Mutating a minibinder against xylan 1,4-beta-xylosidase

The target is xylan 1,4-beta-xylosidase from Bacillota, possibly a single domain of it.

Target sequence: MFKITKWCAAITDSGKDETIAKKPKGLDYKFRLLDDDGIIYAYGYSDDNDSEEAFAPLDRYQPDYGCTEIQYKNPETGKYETL

Starting binder: NEEEERIENAVQLFIFDVEEIIDNGLGKLLRSPEGYEYREKLLDEMILLAKKYKLSKKAVNIAFDEAEKYLKSQGLLDEEFKKQIEKARKKASQ

All structures and outcomes here are computed predictions, and none has been verified by measurement.

Step 1 is E20L. Binder Glu20, in helix 1, forms a salt bridge with target Lys6, rests against Cys8 and hydrogen-bonds to the Ala9 backbone. With this mutation, predicted affinity falls sharply, and the starting binder remains the working design. The model cannot place the variant reliably, plausibly because leucine loses both polar links and offers no substitute.

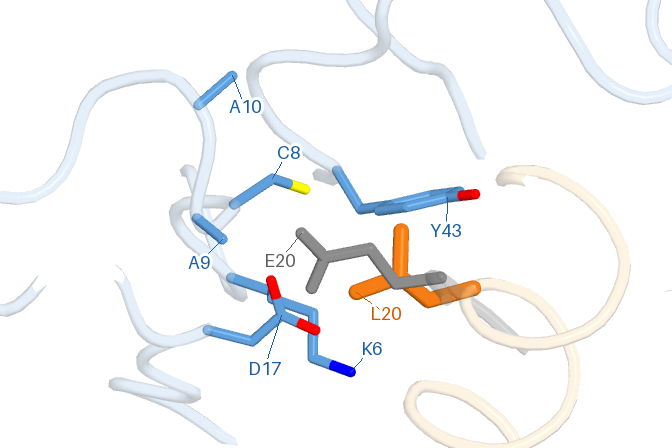
E20L, with the old side chain in gray, the new one in orange, and target residues including Lys6, Cys8 and Ala9 in blue. In every panel, a dashed line is a polar contact in that particular model; the discussion ignores those that don't recur across predictions.

Step 2 is Q12M, at a helix 1 glutamine that touches target Ala21. The variant is predicted to bind better and becomes the working design. Met12 lies against target Lys22, Lys23 and Tyr45, and its flexible, nonpolar chain probably suits the lysine stems and aromatic ring. Binder Asn9 gains a hydrogen bond to the target's Lys23 backbone, while binder Leu13 and Phe16 lose touch with target Ala21.

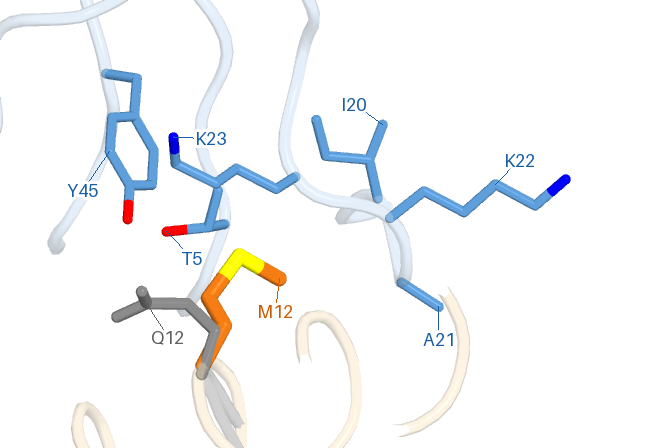
Q12M near target Ala21, Lys22, Lys23 and Tyr45, with the old binder laid onto the new pose.

Step 3, E20K, reverses the charge of the glutamate paired with target Lys6. Against the working design, the computed effect is a large reduction in binding, so Glu20 stays. No dependable complex emerges. In this sequence context, lysine may be repelled by the very residue that attracted glutamate.

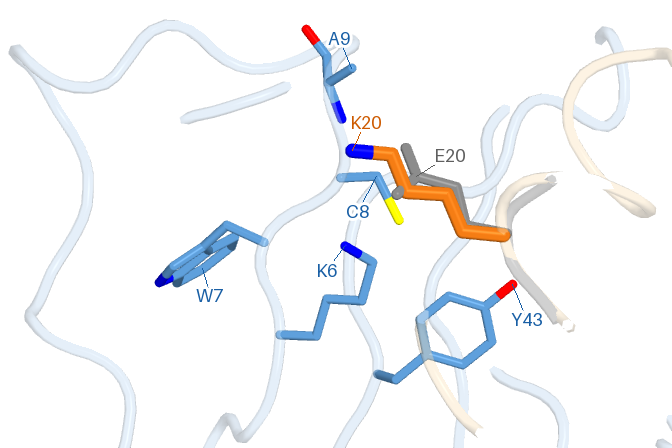
E20K laid onto the earlier pose, near target Lys6, Cys8 and Tyr43.

Step 4 is F16Y. Binder Phe16 sits in helix 1, among target Thr5, Lys6, Lys30, Tyr43 and Tyr45. The model suggests that the mutation greatly hinders recognition, and it is set aside. Tyr16 hydrogen-bonds to target Thr5 but loses both target tyrosines, and binder Asn9 loses its backbone bond. Accommodating the hydroxyl seems to cost more here than it returns.

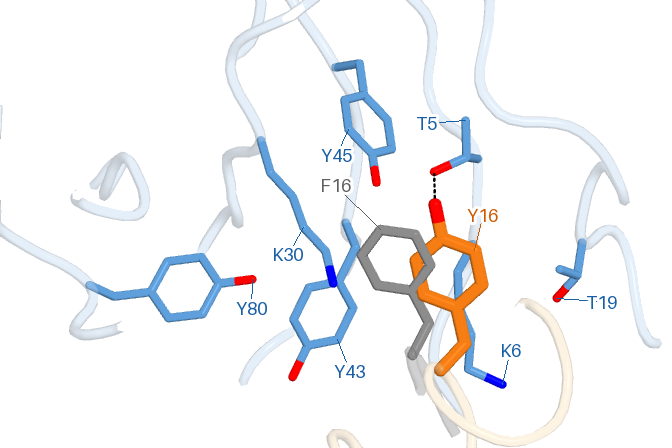
F16Y among target Thr5, Lys6, Lys30, Tyr43 and Tyr45.

Step 5, E20S, shortens the side chain that reaches target Lys6, Cys8 and Ala9. Bearing serine, the binder is expected to bind far less strongly, and the mutation is discarded. Its placement is uncertain, but serine is uncharged and probably too short to replace those links.

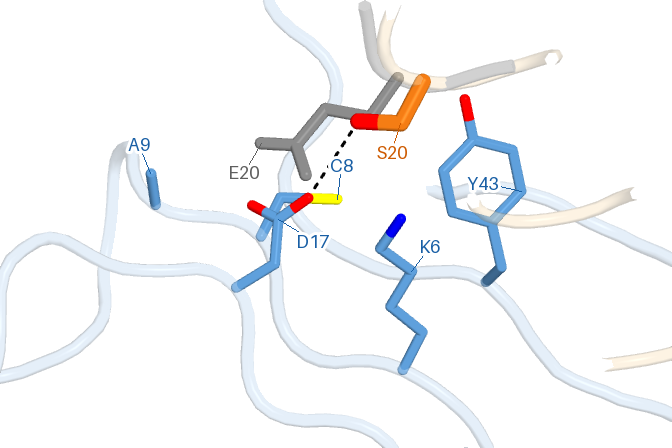
E20S beside target Lys6, Cys8 and Ala9.

Step 6 is M12A/F16E/E19N. Binder Met12 and Phe16 share target Tyr45, while binder Glu19 forms salt bridges with target Lys30 and Lys73 and a hydrogen bond with Tyr80. With these mutations, modelled affinity drops steeply, and none is kept. The model settles on no binding mode. Stripping nonpolar bulk and a paired charge together is a likely cause, though their shares cannot be separated.

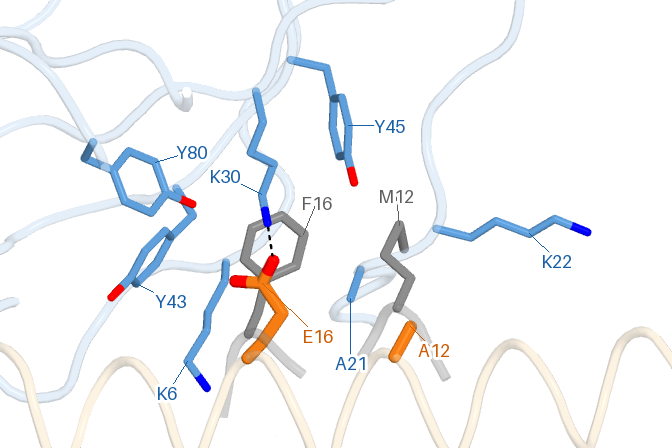
M12A and F16E near target Lys22, Lys30, Tyr43 and Tyr45.

Step 7 is F16Y/K28P/K83E. Binder Phe16 lies against target Tyr43 and Tyr45, whereas binder Lys28 in helix 1 and Lys83 in helix 4 have no lasting target contact. The variant is dropped, with much worse predicted binding. It has no trustworthy pose. F16Y alone is already costly in this background, and proline may additionally distort helix 1.

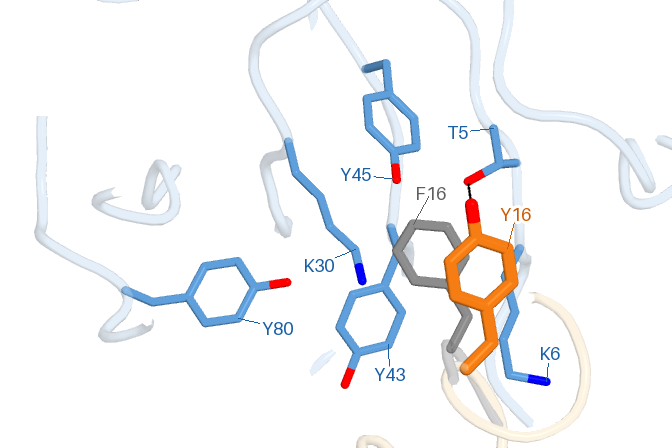
F16Y with target Thr5, Lys6, Tyr43 and Tyr45.

Step 8 is N9F/F16Q/Y70F. Binder Asn9 touches target Lys22 and the Lys23 backbone, binder Phe16 meets target Tyr43 and Tyr45, and binder Tyr70, in helix 3, grazes the area around target Tyr80. The net effect on predicted binding is about neutral, and the working design stands. Phe9 spreads along target Ile20 to Lys23, Gln16 hydrogen-bonds to the side chain and backbone of target Thr5, and Phe70 makes no persistent contact. These gains may offset the aromatic packing lost at position 16.

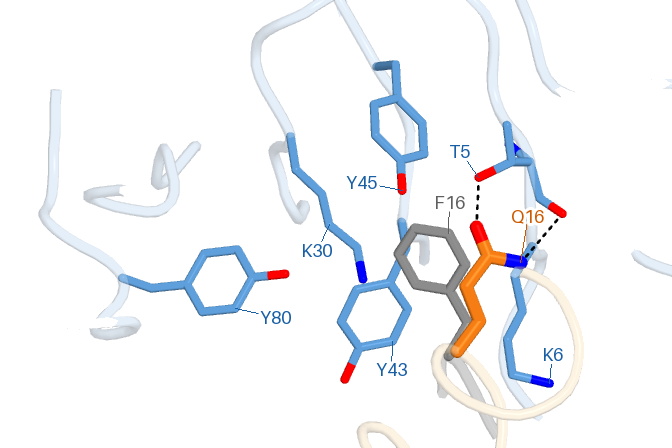
F16Q beside target Thr5, Lys6 and Tyr43.

Step 9 is M12Q/F16Y/E20M, replacing the methionine on target Lys22 and Lys23, the ring on Tyr43 and Tyr45, and the charged partner of Lys6. The model indicates far poorer recognition, and the set is rejected. No bound arrangement is convincing. Undoing step 2 while removing a salt bridge probably leaves helix 1 poorly anchored.

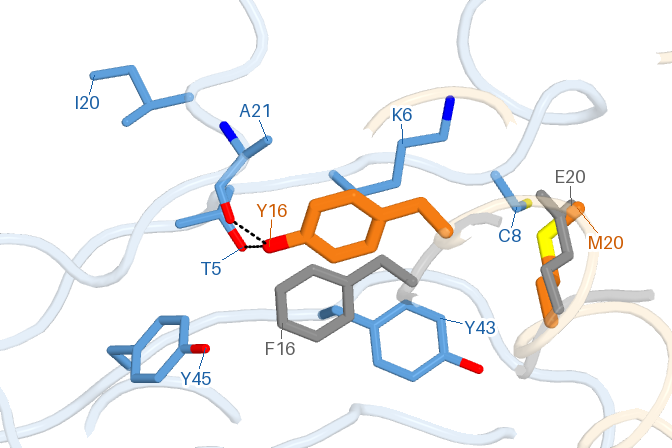
F16Y and E20M near target Thr5, Lys6, Cys8 and Tyr43.

Step 10 is L26K, at a helix 1 leucine with no regular target partner. Carrying lysine, the binder is predicted to bind more strongly, and the mutation joins Q12M in the working design. Lys26 reaches target Asp37 and Gly38, and binder Tyr70 settles against target Tyr80, though binder Asp23 loses its hydrogen bond to target Tyr43. A positive charge may suit the acidic stretch around Asp37, even though no salt bridge appears.

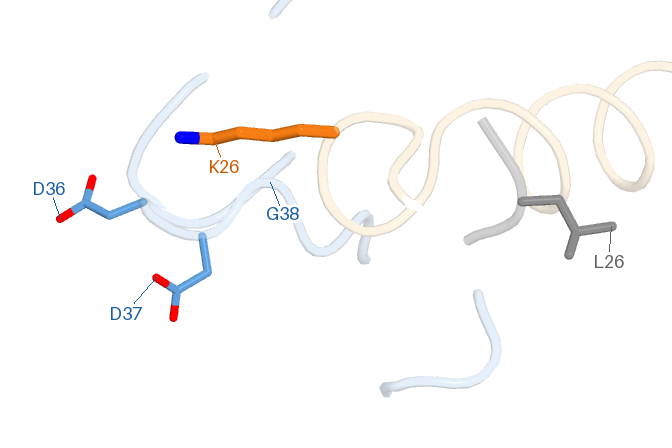
L26K near target Asp36, Asp37 and Gly38, with the old binder laid onto the new pose.

Step 11 is I15E/F16Y/E20K. Binder Ile15 only brushes target Lys30, Phe16 occupies the patch around target Tyr43 and Tyr45, and Glu20 pairs with target Lys6. Through these mutations, predicted affinity rises, and all three enter the working design. Glu15 forms a salt bridge with target Lys30, and Lys20 forms one with target Asp17. Tyr16 hydrogen-bonds to target Thr5 and lies against Lys6, Thr19 and Tyr43. Binder Lys69 also gains contacts with target Pro75 and Glu76, while the binder's own Asp17 loses its bridge to target Lys6.

F16Y and E20K each fare very badly alone, so context evidently matters. Glu15, or the Lys26 acquired since those steps, may favor a helix position in which both find partners, but no variant isolates the cause.

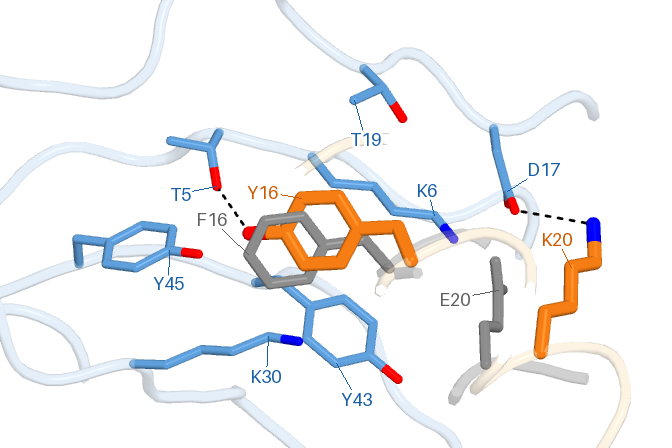
F16Y and E20K among target Thr5, Lys6, Asp17, Thr19 and Tyr43.

Step 12 is K87E, at a helix 4 lysine that does not engage the target. The variant shows no real gain or loss in computed binding and is not adopted. Glu87 finds no partner either, which probably explains the indifference to charge.

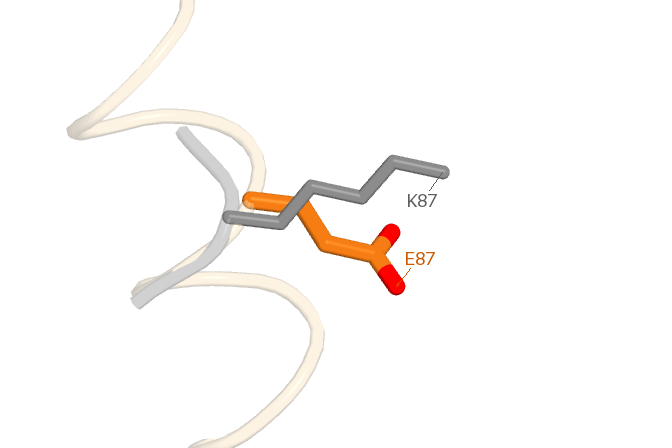
K87E, with no target residue close enough to draw.

Step 13 is K83E, at another helix 4 lysine off the interface. Judged against the working design, its predicted effect is roughly neutral, and Lys83 stays. Glu83 also remains clear of the target. Elsewhere, binder Asp23 gains a salt bridge with target Arg32 and binder Lys69 leaves target Glu76, apparently with little net consequence.

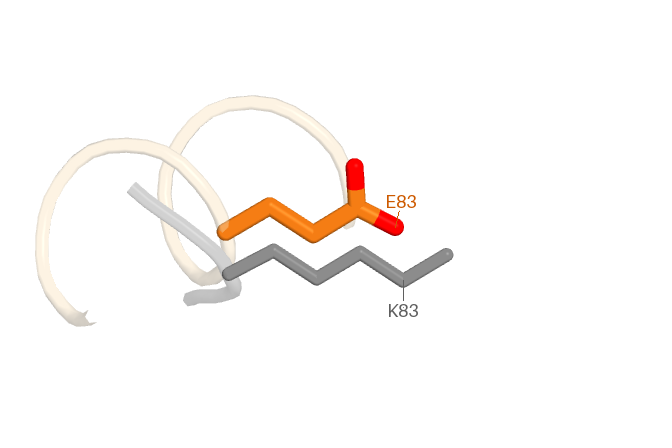
K83E, with no target residue within drawing range.

Step 14 is M12E/L13N/K69R. Binder Met12 nestles among target Thr5, Ala21, Lys23 and Tyr45, binder Leu13 touches target Thr19, and binder Lys69, in helix 3, follows the target from Pro75 to Gly78. The model suggests that the set severely impairs recognition, so it is discarded. The variant cannot be docked with confidence. Making two nonpolar contacts polar is a plausible cause, though arginine may contribute.

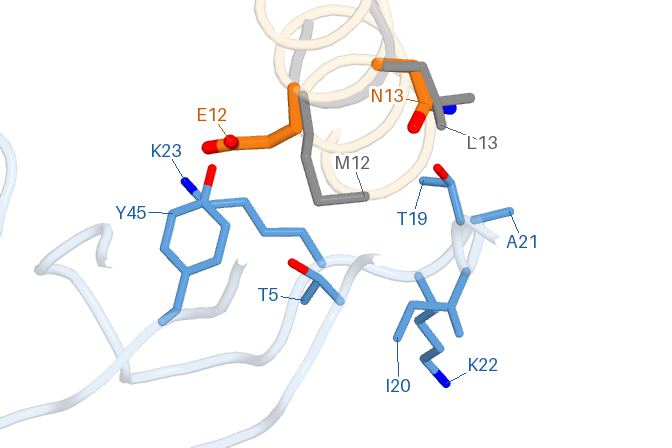
M12E and L13N laid onto the earlier pose, near target Thr19, Ala21, Lys23 and Tyr45.

Step 15 is K28P alone, at a helix 1 lysine without a stable target contact. With proline there, the binder is expected to bind much more weakly, and Lys28 is retained. No reliable complex forms in the model, and direct contacts do not explain the loss. Proline lacks a backbone hydrogen-bond donor and may disrupt the helix that carries most of the interface.

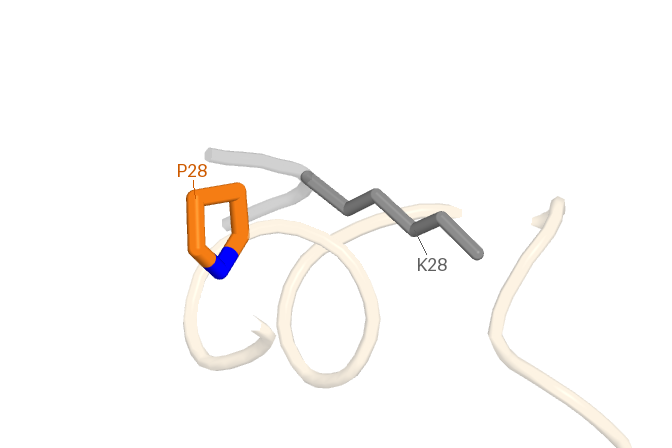
K28P, with no target residue near enough to show.

Step 16 is N9L. Binder Asn9 hydrogen-bonds to the backbone of target Ala21 and Lys23 and touches Lys22. With this mutation, predicted affinity falls a long way, and Asn9 stays. The binding mode is unresolved. Leucine cannot make those side-chain bonds and may lack the broad packing that phenylalanine offers in the different background of step 8.

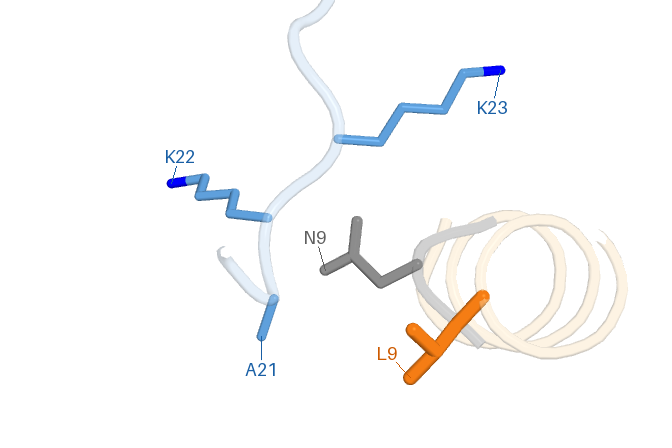
N9L laid onto the earlier pose, beside target Ala21, Lys22 and Lys23.

The best design carries Q12M/I15E/F16Y/E20K/L26K. It is predicted to bind far better than the starting binder, with a confidently modelled interface.

Final binder: NEEEERIENAVMLFEYDVEKIIDNGKGKLLRSPEGYEYREKLLDEMILLAKKYKLSKKAVNIAFDEAEKYLKSQGLLDEEFKKQIEKARKKASQ

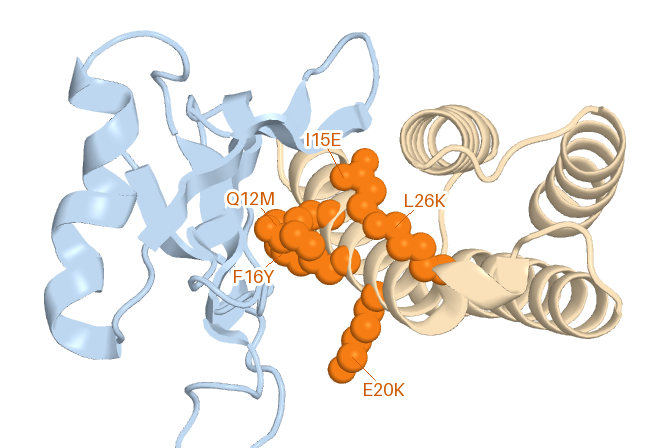
The final complex, with the target in pale blue, the binder in pale orange and the side chains that differ from the start as orange spheres.

The predictions favor a binder whose helix 1 combines nonpolar packing with charges matched to a lysine-rich surface. Position 9 suits asparagine, which bonds to the backbone of the target's Ala21 to Lys23 loop. Position 12 favors methionine between that loop and target Tyr45, with binder Leu13 alongside on target Thr19. Glutamates at 15 and 19 meet target Lys30, and the latter also reaches target Lys73 and Tyr80.

Positions 16 and 20 are best chosen with their neighbors. The favored combination has Tyr16 bonded to target Thr5 and Lys20 paired with target Asp17, in a binder that also carries Glu15 and Lys26. Without that company, phenylalanine and glutamate are preferred to either single swap. Lysine is favored over leucine at 26, although its contact near target Asp37 is not a steady feature of the final complex. Helix 3 adds support, with binder Lys69 on the target's Pro75 loop, Tyr70 on target Tyr80 and Ser73 on target Lys79.

The predictions argue against leucine or serine at 20, leucine at 9 and proline at 28. Small or polar replacements for Met12 also look unfavorable, though much of that evidence comes from combined mutations. Charge reversals at 83 and 87 bring no predicted benefit.